# Substitutions in a nanobody against a Curtobacterium metalloprotease

The target is a metalloprotease from an unclassified Curtobacterium.

Target sequence: MQILVRRSGGFAGLTRGWRIDTDADPDGWSDLVDAVPRAARQPQAPVPDDYVWTITVASTTVRVPGRALDGPLAALVERVRTEGEPD

Starting nanobody, numbered sequentially along the chain: QVQLVESGGGLVQAGGSLRLSCAASGFTFDSAMMGWYRQAPGKEREFVAAIRLSDGTTYYADSVKGRFTISRDNAKNTVYLQMNSLKPEDTAVYYCAVALERRYPIDGYYIYWGQGTQVTVSS

Every structure and binding outcome here comes from prediction, and none has been measured.

## Trial 1: D107Y

Binder Asp107, in CDR3, forms salt bridges with target Arg7 and Arg81, rests against Trp53 and lies near the like-charged Glu78. With tyrosine in its place, the binder is predicted to underperform the starting design, which remains the current lead.

The variant has no reliable placement on the target. A likely reason is that neutral tyrosine cannot replace a negative charge shared between two arginines.

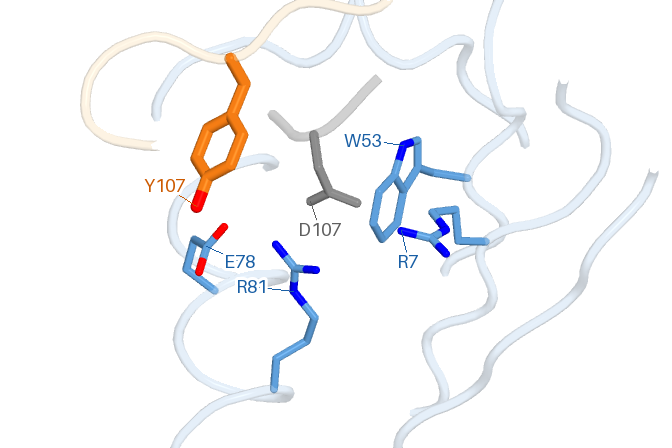
D107Y is laid onto the starting pose, with the old side chain gray, the new one orange, and target Arg7, Trp53, Glu78 and Arg81 blue. Dashes in these pictures mark polar contacts in a single prediction; the text follows the consensus of the predictions, so the two can differ.

## Trial 2: A50L, P105L and D107Y

D107Y now accompanies leucines at binder Ala50, which touches target Phe11 from CDR2, and Pro105, which touches target Arg67 from CDR3. The predicted consequence for complex formation is a large loss.

The bound arrangement is uncertain. Since the loss exceeds that of D107Y alone, one or both leucines probably add to the damage.

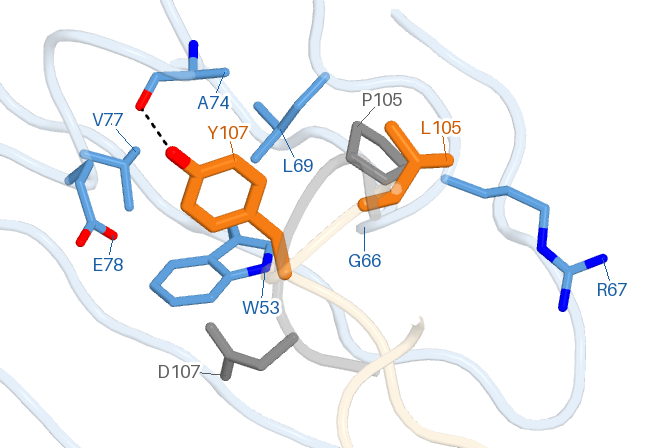
D107Y and P105L are shown with target residues including Trp53, Arg67, Leu69 and Glu78.

## Trial 3: Y59N, A99G and Y109T

In the binder, CDR2 Tyr59 covers target Ala12 and Leu14, and CDR3 Ala99 touches target Phe11. Binder Tyr109 lies against target Gly10, Asp49, Asp50 and Tyr51, with hydrogen bonds to Asp50 and Arg67. What these substitutions produce is weaker predicted binding.

No dependable complex emerges. All three shrink a side chain, so lost packing is plausible, though their effects cannot be separated.

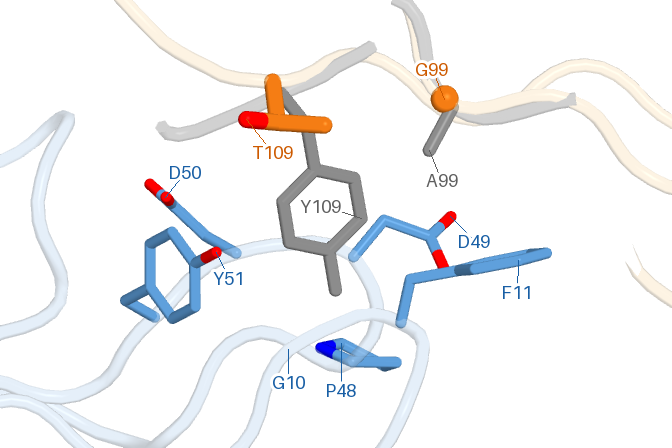
Y109T and A99G are overlaid on the starting pose near target Gly10, Phe11, Asp49, Asp50 and Tyr51.

## Trial 4: P105A

Binder Pro105 leans on Arg67 in a target helix. In this model, alanine appears to leave the binder much worse at binding the target.

Its new contacts cannot be assigned. Proline restricts the backbone, so its value may lie in shaping CDR3 just ahead of binder Ile106 and Asp107.

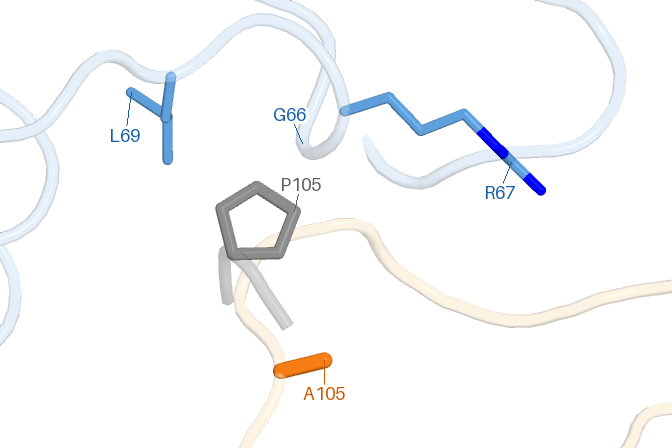
P105A is overlaid on the starting pose beside target Gly66, Arg67 and Leu69.

## Trial 5: G35A, G108S and Y109R

Binder Gly35, in CDR1, only grazes target Phe11, as CDR3 Gly108 does target Asp50 and Tyr51. Binder Tyr109 sits between target Gly10 and the Asp49 to Tyr51 loop. With all three replaced, the binder is predicted to outperform the current lead, and the substitutions are carried forward.

Ala35 now packs against target Phe11, and Ser108 against target Gly66 and Arg67. Arg109 hydrogen-bonds to the backbone of target Gly9 and Asp49, while its own backbone bonds to Asp50 and Arg67. Elsewhere, binder Glu101 gains a hydrogen bond to target Tyr51, and binder Pro105 meets target Asp70. Binder Arg102 loses both its salt bridge to target Asp50 and its closeness to the like-charged Arg67. Filling small gaps beside the glycines may help, but this trial isolates no single cause.

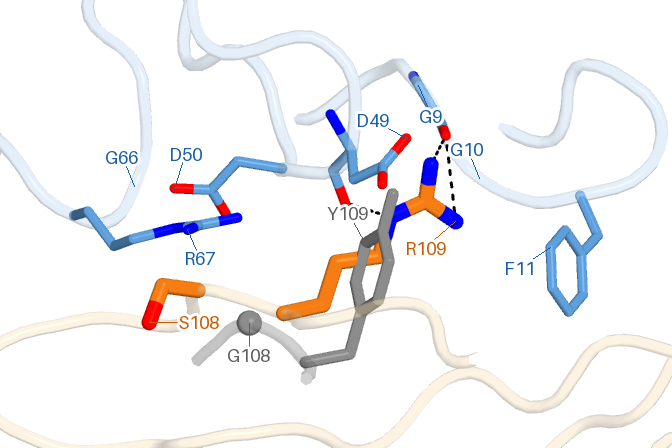
Y109R and G108S are shown with target Gly9, Asp49, Asp50, Gly66 and Arg67.

## Trial 6: Y59D, A99S and I111T

Binder Tyr59 touches target Ala12 and Leu14. In CDR3, Ala99 and Ile111 both meet target Phe11, and Ile111 also reaches target Asp49. The computed effect on complex formation is a large loss.

The model cannot place this variant with confidence. Each substitution adds polarity beside a hydrophobic target loop, which probably suits it poorly.

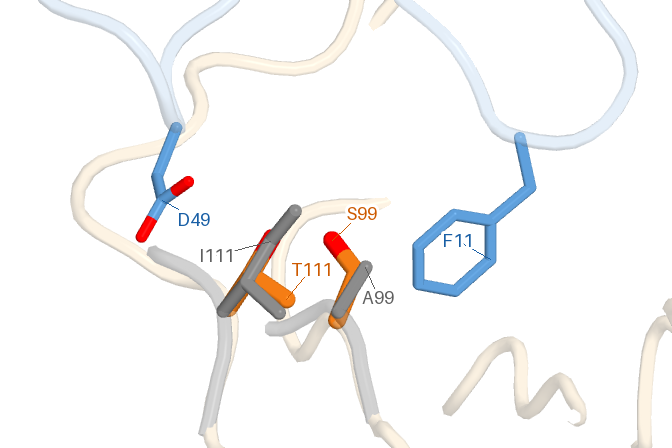
I111T and A99S are overlaid on the current lead's pose near target Phe11 and Asp49.

## Trial 7: I106R, S108E and R109Y

Binder Ile106 sits among target Trp53, Leu69, Val77 and Glu78. Binder Ser108 touches target Gly66 and Arg67, and binder Arg109 bonds to the target backbone at Gly9 and Asp49. Together the substitutions produce much weaker predicted binding.

No trustworthy contacts are available. Tyrosine at 109 is compatible with the starting interface, so suspicion falls more on the new charges, particularly arginine in a largely hydrophobic patch.

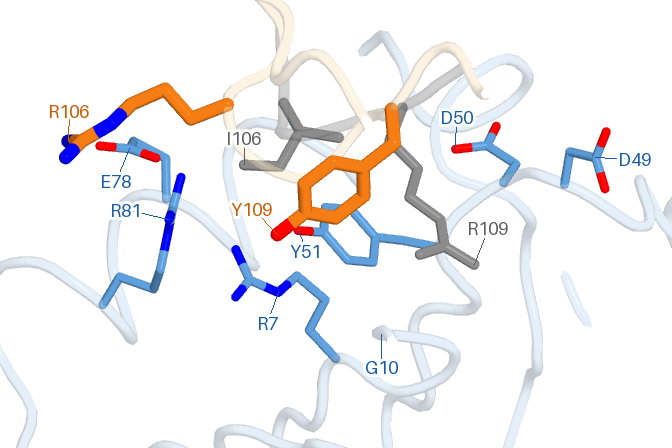
R109Y and I106R are overlaid on the current lead's pose near target Arg7, Asp49, Tyr51, Glu78 and Arg81.

## Trial 8: A50E

Binder Ala50 contributes a methyl group to the surface around target Phe11. In this model, glutamate appears to leave the binder worse at binding.

Glu50 touches target Phe11 and Ala12 and hydrogen-bonds to the Ala12 backbone, while binder Tyr37 gains a bond to the Phe11 backbone. These added contacts do not explain the loss. The cost of partly burying a charge may outweigh them.

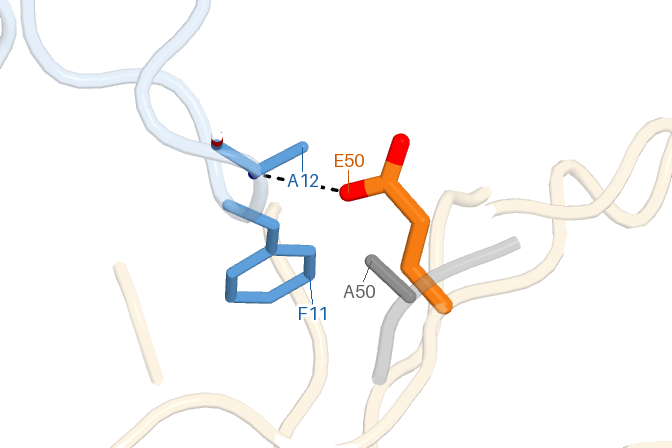
A50E is shown with target Phe11 and Ala12.

## Trial 9: R52L

Binder Arg52, in CDR2, makes only glancing contact with target Leu14. The leucine variant is predicted to underperform the current lead by a wide margin.

Its position on the target is unresolved, and so slight a contact does not account for the result. Arg52 might instead support the binder's own loops.

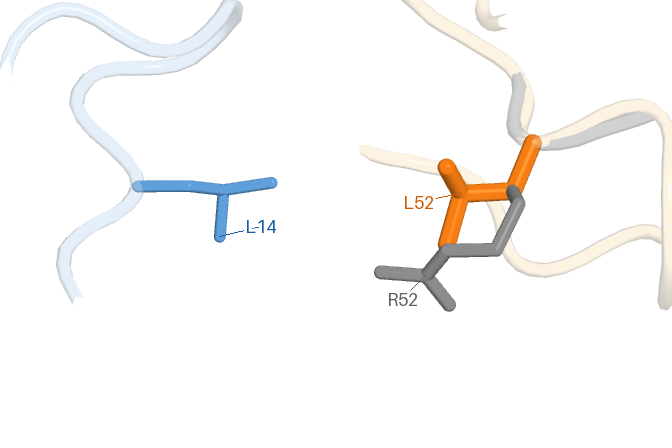
R52L is overlaid on the current lead's pose beside target Leu14.

## Trial 10: I111L

Binder Ile111 lies against target Phe11 and Asp49, and leucine is its isomer. The predicted consequence of the exchange for complex formation is a large loss.

No reliable pose shows what changes. With size and hydrophobicity nearly constant, the likely issue is shape, since isoleucine branches closer to the backbone.

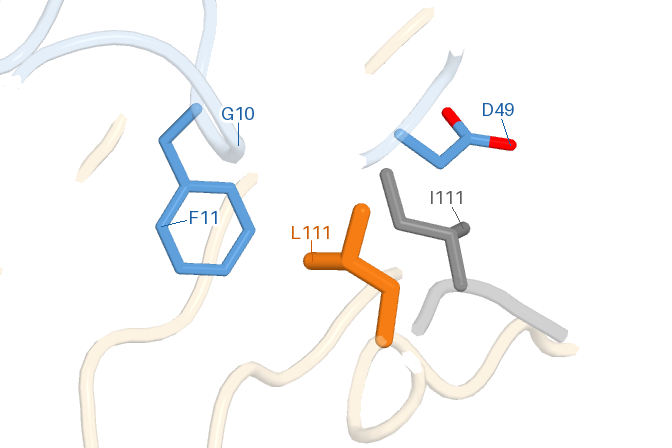
I111L is shown with target Gly10, Phe11 and Asp49.

## Trial 11: D107Y

In the current lead, binder Asp107 pairs with target Arg7 and Arg81, touches Tyr51 and Trp53, and bonds to Trp53 through its backbone. What tyrosine produces in this setting is weaker predicted binding.

Tyr107 keeps the backbone bond, packs against target Trp53, Leu69 and Ala74, and hydrogen-bonds to Glu78. Both salt bridges disappear, however, and binder Ile106 loses touch with target Trp53. The new contacts apparently cannot repay those losses, in keeping with trial 1.

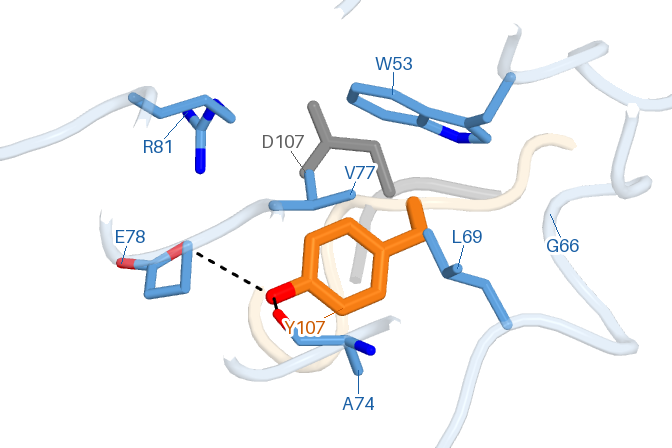
D107Y is shown with target Trp53, Leu69, Ala74, Glu78 and Arg81.

## Trial 12: A35G, Y59L and P105F

Binder Ala35 touches target Phe11, binder Tyr59 covers target Ala12 and Leu14, and binder Pro105 meets target Asp70. In the model, replacing them leaves the binder far worse at binding.

The complex is not confidently predicted. Losing the proline could be enough, given trial 4, although the other substitutions may contribute.

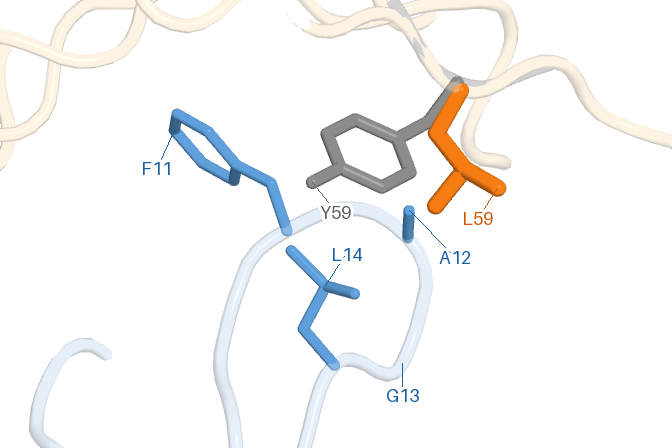
Y59L is overlaid on the current lead's pose beside target Phe11, Ala12, Gly13 and Leu14.

## Trial 13: R52S, R109E and Y110F

Binder Arg52 brushes target Leu14, binder Arg109 bonds to target Gly9 and Asp49, and CDR3 Tyr110 rests on target Arg67. This variant is predicted to fall far short of the current lead.

It has no convincing bound position. Glutamate at 109 could be repelled by target Asp49 and Asp50, but replacing Arg52 is already costly in trial 9, so the cause stays open.

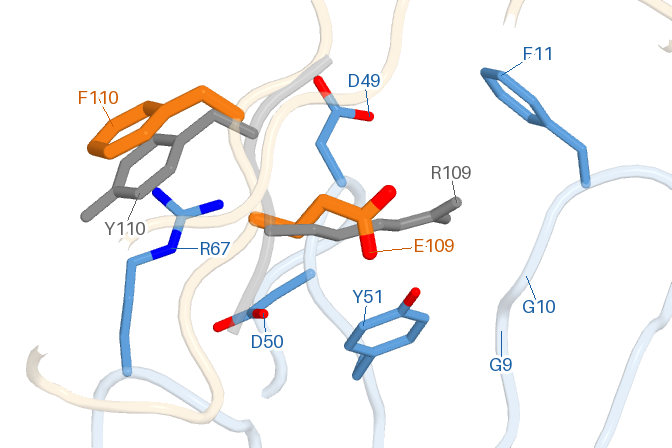
R109E and Y110F are overlaid on the current lead's pose near target Gly9, Asp49, Asp50, Tyr51 and Arg67.

## Trial 14: M33R

Binder Met33, in CDR1, lies against the ring of target Phe11. For complex formation, the computed consequence of arginine is a large loss.

The new contacts are uncertain. Both side chains are long and flexible, so the likely problem is bringing a charge into the hydrophobic surroundings of that ring.

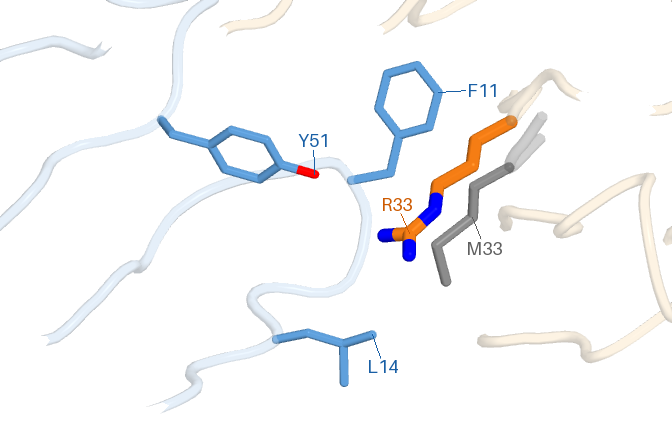
M33R is shown with target Phe11, Leu14 and Tyr51.

## Trial 15: R109Q

Binder Arg109 hydrogen-bonds to the backbone of target Gly9 and Asp49 and packs against Asp50 and Tyr51. What glutamine produces is much tighter predicted binding, and R109Q joins the current lead.

Gln109 gives up the Asp49 bond but retains the Gly9 bond, the packing, and its backbone bonds to target Asp50 and Arg67. Binder Ala97 gains contact with target Phe11 as binder Ala50 loses it. Binder Ile106 reaches target Ala74, and binder Arg103 approaches the like-charged target Arg7. These shifts do not clearly explain so large a gain. A shorter, neutral amide may fit more easily and cost less to remove from water.

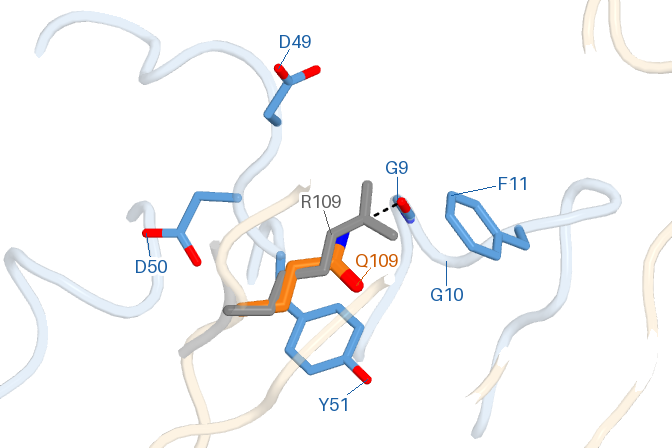
R109Q is shown with target Gly9, Gly10, Phe11, Asp49, Asp50 and Tyr51.

## Trial 16: Y59K, A97G and I106F

Binder Tyr59 covers target Ala12 and Leu14, and CDR3 Ala97 touches target Phe11. Binder Ile106 nestles among target Trp53, Leu69, Ala74, Val77 and Glu78. In this model, the substitutions appear to leave the binder much worse at binding.

Lys59 retains only target Ala12, and Gly97 scarcely reaches target Phe11. Phe106 keeps the isoleucine's partners and adds target Arg81, while binder Pro105 shifts from target Asp70 to Arg67. Thinner packing around the Phe11 loop or a CDR3 displaced by the larger ring could be responsible.

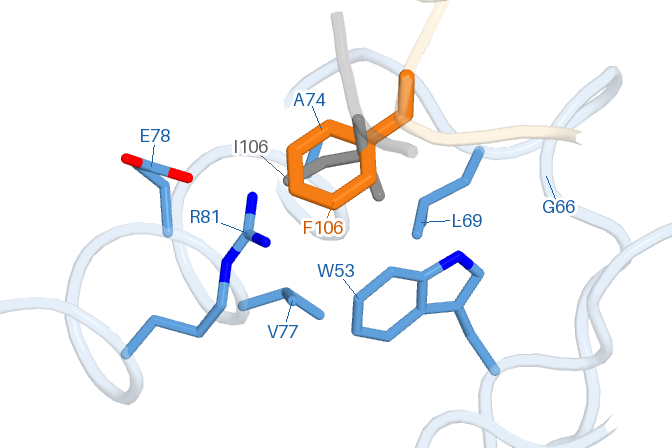
I106F is shown with target Trp53, Leu69, Ala74, Val77, Glu78 and Arg81.

## Trial 17: A35I, I106G and I111H

Binder Ala35 and Ile111 both touch target Phe11, while binder Ile106 occupies the patch around target Trp53 and Leu69. With these replaced, the binder is expected to perform far below the current lead.

No pose is reliable. Isoleucine may crowd Phe11, glycine would leave the patch empty, and histidine alters a position that is sensitive even to leucine. Any of these could contribute.

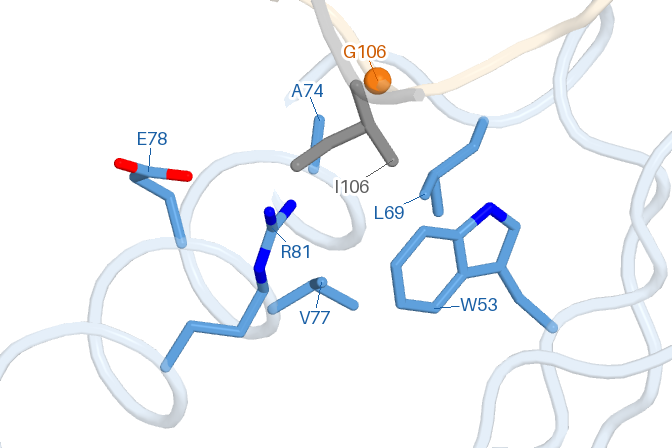
I106G is shown with target Trp53, Leu69, Ala74, Val77, Glu78 and Arg81.

## Trial 18: S108G

Binder Ser108 rests against target Gly66 and Arg67, and this substitution restores the starting glycine. The predicted consequence for complex formation is a large loss.

Gly108 only skims target Asp50, Tyr51 and Gly66, and binder Glu101 no longer packs against Tyr51. This reversal isolates one substitution from trial 5 and indicates that serine matters in the current lead, probably by filling space and limiting loop flexibility.

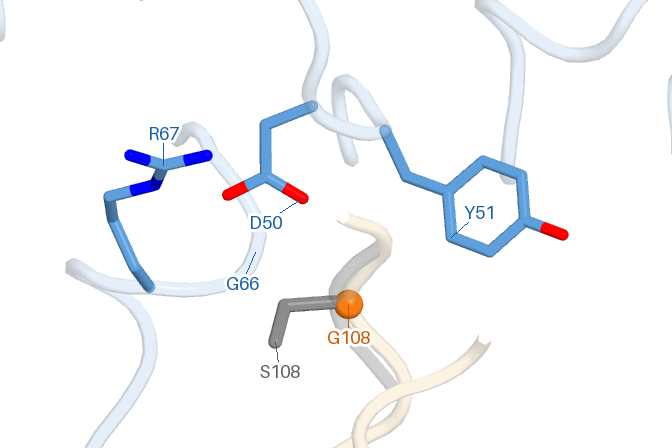
S108G is shown with target Asp50, Tyr51, Gly66 and Arg67.

## The final design: G35A, G108S and Y109Q

The best design is that of trial 15. It has a confidently modelled interface and is predicted to bind far better than the starting nanobody.

Final sequence: QVQLVESGGGLVQAGGSLRLSCAASGFTFDSAMMAWYRQAPGKEREFVAAIRLSDGTTYYADSVKGRFTISRDNAKNTVYLQMNSLKPEDTAVYYCAVALERRYPIDSQYIYWGQGTQVTVSS

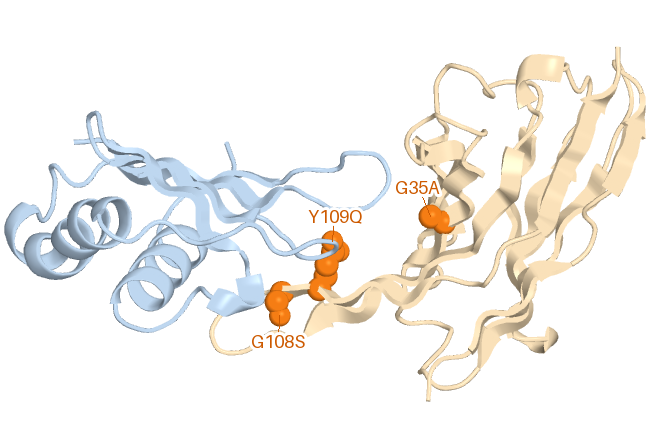
The whole final complex shows the target in pale blue and the binder in pale orange, with the side chains from G35A, G108S and Y109Q as orange spheres.

## What this target wants from a binder

The predictions favor a close, uncharged fit around the target loop carrying Phe11, Ala12 and Leu14. Binder Met33, Ala35, Tyr37, Ala97, Ala99 and Ile111 surround Phe11, while binder Phe47 and Tyr59 cover Ala12. Charge at binder position 33 or 50 is disfavored, as is even leucine at 111.

Along CDR3, they favor proline at 105, aspartate at 107 to pair with target Arg7 and Arg81, and serine at 108 against target Gly66 and Arg67. At 109, neutral glutamine bonded to the backbone of target Gly9 is preferred to arginine. Binder Ile106 suits the hydrophobic patch around target Trp53, Leu69 and Val77, though it is changed only alongside other residues.

The predictions argue against trading the salt bridges at 107 for aromatic packing, or returning 108 to glycine. They also favor keeping binder Arg52, whose small contact with the target is a poor guide to the computed cost of replacing it.